Designing a minibinder against phosphinothricin acetyltransferase

The target is phosphinothricin acetyltransferase from a Bacteroidota bacterium, possibly one domain of it: MSSIQIREAQVSDAGPITNIYNYYIRETILTFDLDEIGISDFEKKIPTIQKSYPFIVATQNNRVIGYAYASQWKTKAAYKHTAETTIYMNPDDRSKGTGLRLYNALLSSMPLYDLVTAIGGITIPNEASIKLHKKLGFHKVAEFKKVGFKFDEWIDVEYWQKHVG

The starting binder has 81 residues: DAEERYAEIIEEFREELIAFAALLKALLEELKAEGWSEEELEEFRREFRRYVLEEFFEELNEAEEEEEEEEEEEEEEEEEV

Computed backbone of the complex, before any changes:
């Protein structure tokens, strides 16, 4: 059995990453995108994000089993040291703790990008994500009620914050 | 034991990554003052980060950490909203 490997994302990872993301679009409330996307979106997003933020993957047996990245929080210049964080695991991943490893690796790399504050959005309910954020040292800073609408349901969002730098 | 080694590596590299971040910032200020172009500064930044991250991920991957805290059966997703 090969071990799990964490590395920077490459443009050639766009296909597997898109497959993971499209699963969450179709099957979950964990993304508010409603329509599946094409591979070209991540082919462009990976290098674009990597100019200023980390974008990493977890792989096993040369298969992408999860990805994570930081991205711009808000466009005004004073926000430049704050980033939002994103993580998705391949739904077929059976390795326990891989999400924790991947997210921890992302957060640990953020100071290298001159980032001080990480913001994570969590669609509710999601006890697994809440536990993950707590374990990584985030704390809840906001709750927005009925801000998403998917699967004919109104969905709340919580925002969680951690200082990384 | 692999668990202890993983935790030690994460903590050690967290401190080093913070130190490397400070070093990178200082180097970029110096190179900018010496007249390097934005394109040259961008390339230096990318090369520096790539080098540091490769070392970090190599050490992390060697730790062979599987699972520790039982946090993980659940699909872990974060979405920016």

The site combines helical target residues, including R101, A105, S108, P111, L112 and Y113, with a strand running from Q5 to E8. The binder's first helix lies along the target from R101 to D114. Its second helix reaches both this surface and the strand, and ends in a glutamate-rich tail. All structures and binding outcomes here come from computation, and none has been measured.

Round 1 makes two replacements in the tail, E71F and E80D. Binder E71 has no lasting contact, and E80 only grazes target E84. Predicted binding is about the same, so the starting sequence remains the working design. The binder shifts, but neither new side chain finds a partner.

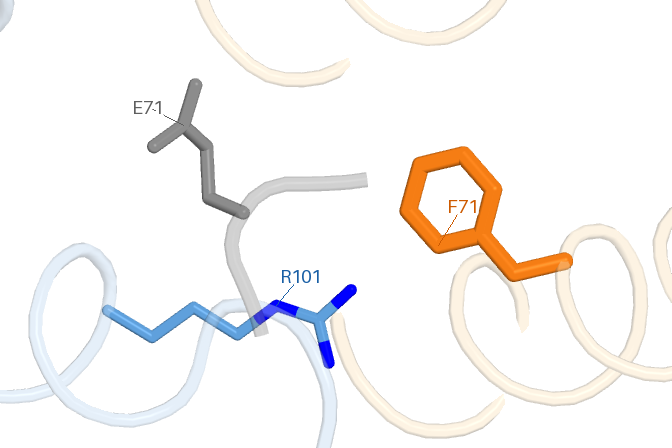
E71F near target R101, with the old binder laid onto the new pose, the old side chain gray, the new one orange and the target blue. Throughout, dashed lines are the polar contacts of just the one model drawn; a bond that most other predictions lack is treated as absent in the text.

Round 2 tries E78M, replacing a glutamate that rests against target T86 and makes a backbone hydrogen bond with target Y88. The variant is predicted to bind about as tightly and is set aside. Methionine holds neither contact in the shifted pose, which suggests that they contribute little.

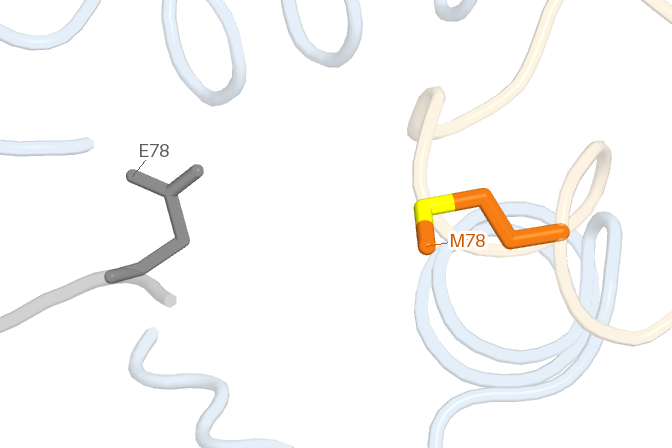
E78M, with the old binder laid onto the new pose and no target residue near enough to draw.

Round 3 pairs I10F in the first helix with R46Q in the second. The isoleucine touches target N104, while the arginine has no regular partner. This design is predicted to bind more tightly, and both replacements are kept. Binder F10 spreads across target R101, N104 and A105, and Q46 hydrogen bonds to the backbone of target K51. As the pose adjusts, binder L60 meets target I6 and binder E68 forms a salt bridge with target R101. The broad ring plausibly covers the helical surface better, although either replacement could be responsible.

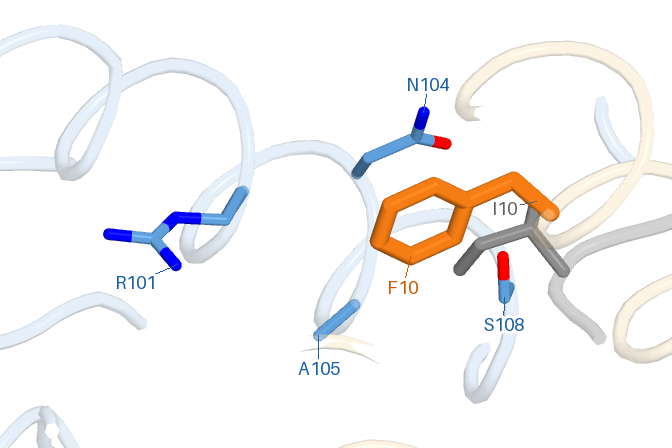
I10F beside target R101, N104, A105 and S108.

In round 4, E64Q and E68M remove two charges near target R101, which lies against the first glutamate and pairs with the second. Predicted binding hardly moves, and the working design stands. Binder Q64 still touches R101 and adds a hydrogen bond to the backbone of target I4, while M68 meets target M1 and S3. These contacts may simply offset the lost salt bridge.

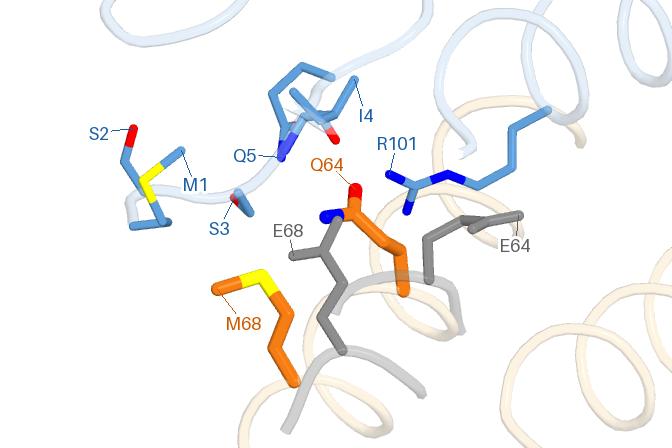
E64Q and E68M with target M1 through Q5 and R101.

Round 5 makes the single replacement L17M, where the first helix meets target S108 and L112. The result is predicted to bind more tightly and becomes the working design. Methionine lies against target S109, P111 and L112, and its longer, unbranched chain probably follows this surface better than leucine does. The binder also resettles. Its F10 gains a backbone hydrogen bond with target S108 and its I18 reaches target G165, while its A21, F56 and E65 lose target P111, S108 and S3, respectively.

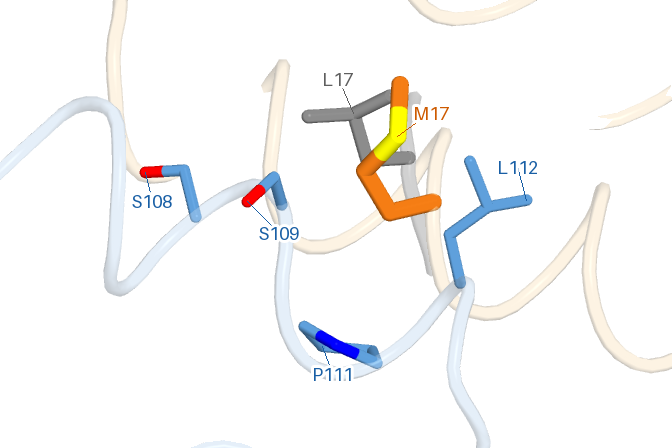
L17M among target S108, S109, P111 and L112.

Round 6 combines A21N and F57L. The alanine touches target L112, and the phenylalanine, on the second helix, covers target I6, R7, E8 and I56. Tighter binding is predicted, so both are carried forward. Binder N21 contacts target P111, L112 and D114, hydrogen bonding to the aspartate, while L57 keeps only target I6 and R7. An amide suits the nearby carboxylate, and leucine may sit more easily against the strand, but the two effects cannot be separated.

With the accompanying shift, binder R14 meets target S108, binder E65 hydrogen bonds to target Q5, and binder E54 approaches the like charge of target E8. Binder I18 and L53 leave target G165 and L112, respectively, and binder Q46 loses its hydrogen bond.

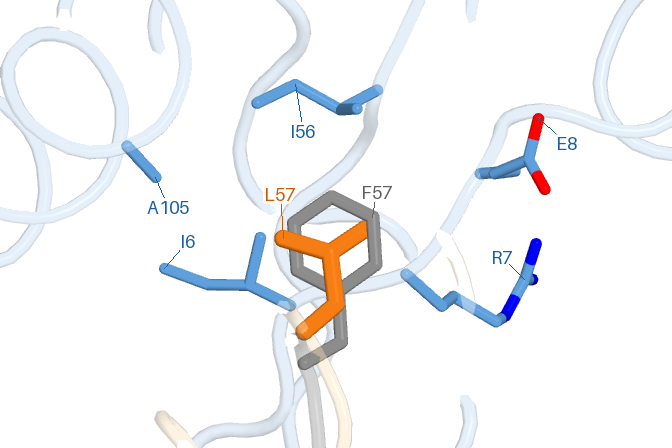
F57L with target I6, R7, E8, I56 and A105.

Round 7 tests A2L and E54R. Binder A2 has no persistent contact, and E54 sits close to target E8. The pair leaves predicted binding essentially unchanged and is not kept. Binder L2 stays free, R54 forms a salt bridge with target E8, and binder E3 gains one with target K135. Turning repulsion into attraction might be expected to help, but water may screen these charges.

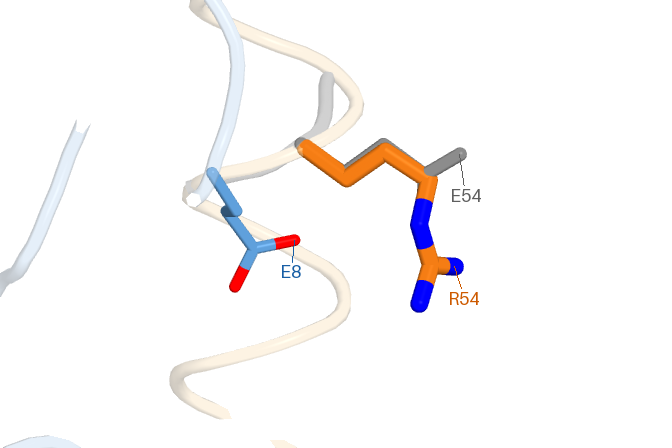
E54R beside target E8.

Round 8 introduces L53P within the second helix, where leucine lies against target E8 and Y113. The variant is predicted to bind far more weakly and is discarded. No reliable pose emerges, so its contacts are unknown. Proline lacks the backbone amide hydrogen that a helix needs, and it probably distorts this stretch as well as removing the leucine's packing.

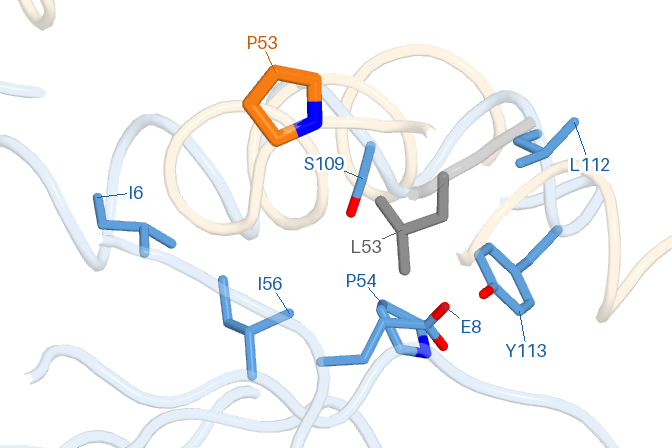
L53P laid onto the earlier design's pose, near target residues including E8, L112 and Y113.

Round 9 turns to R49Q. This second-helix arginine touches target L112 and Y113 and hydrogen bonds to the L112 backbone. The design is predicted to bind about as tightly as before, so arginine stays. Glutamine reproduces those contacts, suggesting that the charge is dispensable. In the shifted pose, binder I18 and F56 meet target G165 and S109, and binder R45 hydrogen bonds to the backbone of target K51, without evident benefit.

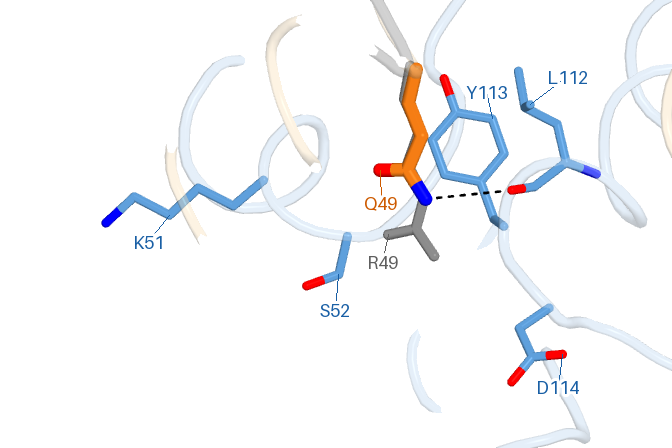
R49Q with target K51, S52, L112, Y113 and D114.

Round 10 joins R49Q to E64M, replacing both the arginine at target L112 and Y113 and a glutamate that now forms a salt bridge with target R101. Predicted binding stays level, and neither is adopted. Binder Q49 again preserves the arginine's contacts, whereas M64 has no stable partner. The bridge may be worth little, or new links from binder E3 and R45 to target K135 and K51 may compensate.

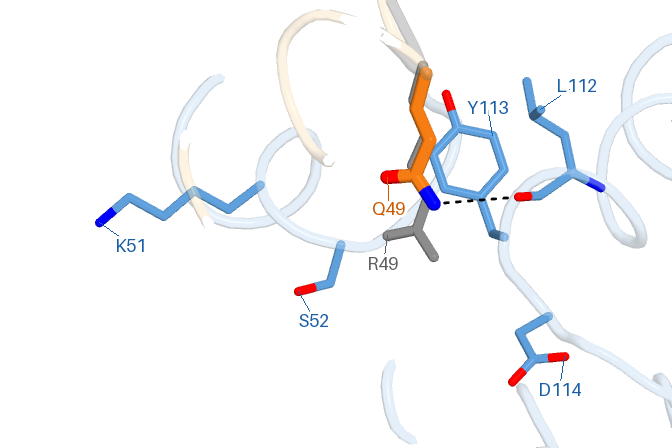
R49Q near target K51, S52 and L112 through D114.

Round 11 makes R50K and E68D, at binder positions that just brush target E8 and S3, respectively. No appreciable change in binding is predicted, and the working design is retained. The lysine still skims E8, and the shorter aspartate has no steady contact. Both replacements conserve charge at the margin of the interface, which probably explains their small effect.

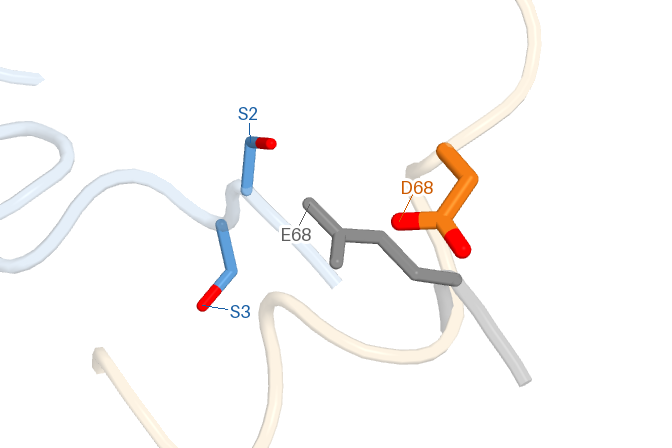
E68D near target S2 and S3.

Round 12 couples E12G with R50K. Binder E12 does not engage the target, and R50 lies at the fringe of target E8. The variant is predicted to bind much as before and is dropped. Glycine makes no contact and lysine remains marginal, although the pose moves and binder E3 pairs with target K135. The first helix appears to tolerate glycine's flexibility here.

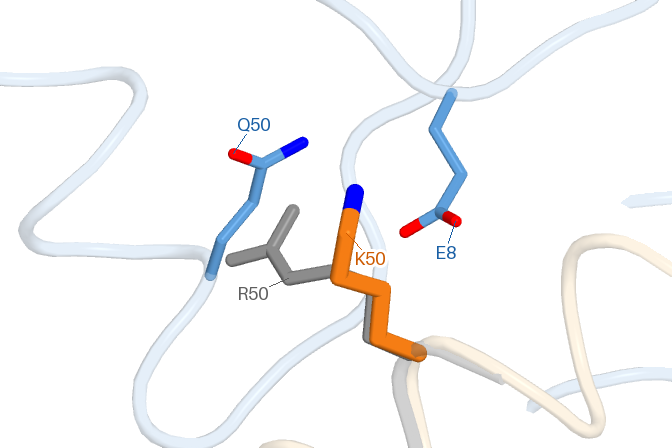
R50K with target E8 and Q50.

In round 13, R49Q and R50K replace neighboring arginines, one against target L112 and Y113, the other just reaching target E8. Predicted binding is again similar, and both arginines remain. The new residues keep the old contacts, while a shift brings binder R45 to the backbone of target K51 and binder F56 to target S109. Neither position seems to require arginine specifically.

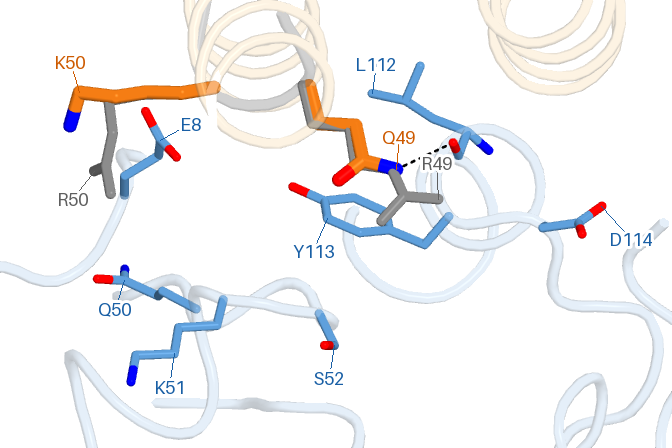
R49Q and R50K near target residues including E8, K51, L112 and Y113.

Round 14 applies E54F and E64P, removing one glutamate near target E8 and another paired with target R101. The design is predicted to bind about equally well and is not taken forward. Binder F54 only glances off target E8, and P64 has no lasting contact. Binder E65 loses its hydrogen bond to target Q5, while binder E3, R14 and I18 gain target K135, V164 and G165, respectively. Proline may be tolerated here because position 64 lies toward the end of the helix's contacting stretch, whereas 53 is central.

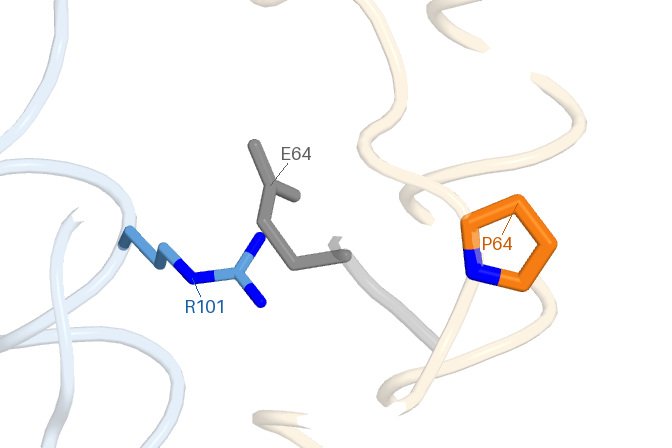
E64P beside target R101.

Round 15 introduces R14W and L57Y. The arginine touches target S108 and hydrogen bonds to the backbone of target V164, and the leucine rests on target I6 and R7. This variant is predicted to bind more weakly, so both replacements are rejected. Binder W14 keeps the arginine's contacts and adds packing against target P111 and V164, while Y57 extends to target E8 and I56. The pose shifts, bringing binder L53 and L60 onto target L112 and I6 and parting binder Q46 from target K51. The contacts alone do not explain the loss. A ring at 57 may crowd the strand, which would agree with round 6, but neither round isolates that position.

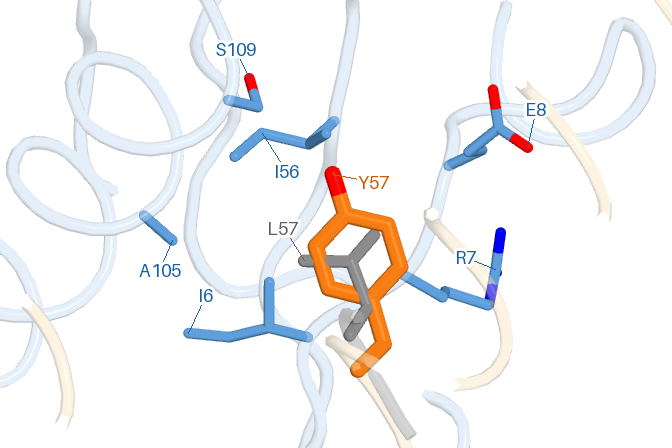
L57Y with target I6, R7, E8, I56, A105 and S109.

The best design overall carries I10F, L17M, A21N, R46Q and F57L. It is predicted to bind far more tightly than the start, with a confidently modelled interface: DAEERYAEIFEEFREEMIAFNALLKALLEELKAEGWSEEELEEFRQEFRRYVLEEFLEELNEAEEEEEEEEEEEEEEEEEV

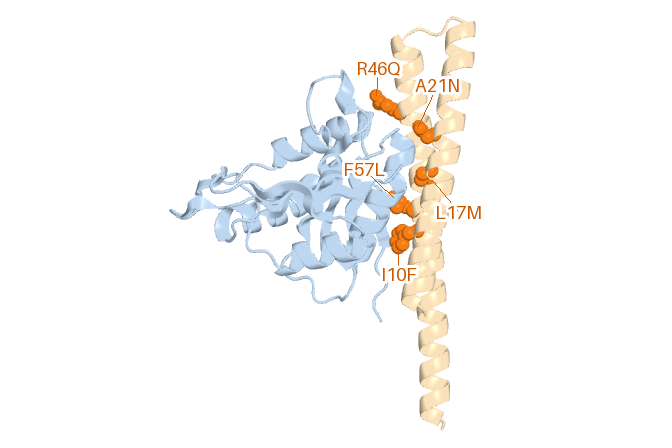
The final complex, with the target pale blue, the binder pale orange and side chains that differ from the start as orange spheres.

Against this target, the predictions favor hydrophobic packing bordered by polar contacts. On the binder's first helix, that means a flexible methionine at 17 against target S109, P111 and L112, the only gain traced to a single replacement. An aromatic residue at 10 over target N104 and A105 and an amide at 21 beside target D114 each belong to a favored pair. Binder R14 reaches the backbone of target V164, and binder K25, never varied, forms a salt bridge with target D114.

On the second helix, the favored arrangement has a hydrogen bond donor at 49, arginine or glutamine, for the backbone of target L112, and leucines at 53 and 57 against target Y113 and the strand. Binder Q46, V52, F56 and N61 extend this face to target K51, L112, A105 and Q5, respectively. The predictions argue against proline at 53 and against combining large aromatic residues at 14 and 57. They show little return from the changes tried in the tail or among peripheral charges, even when new contacts appear.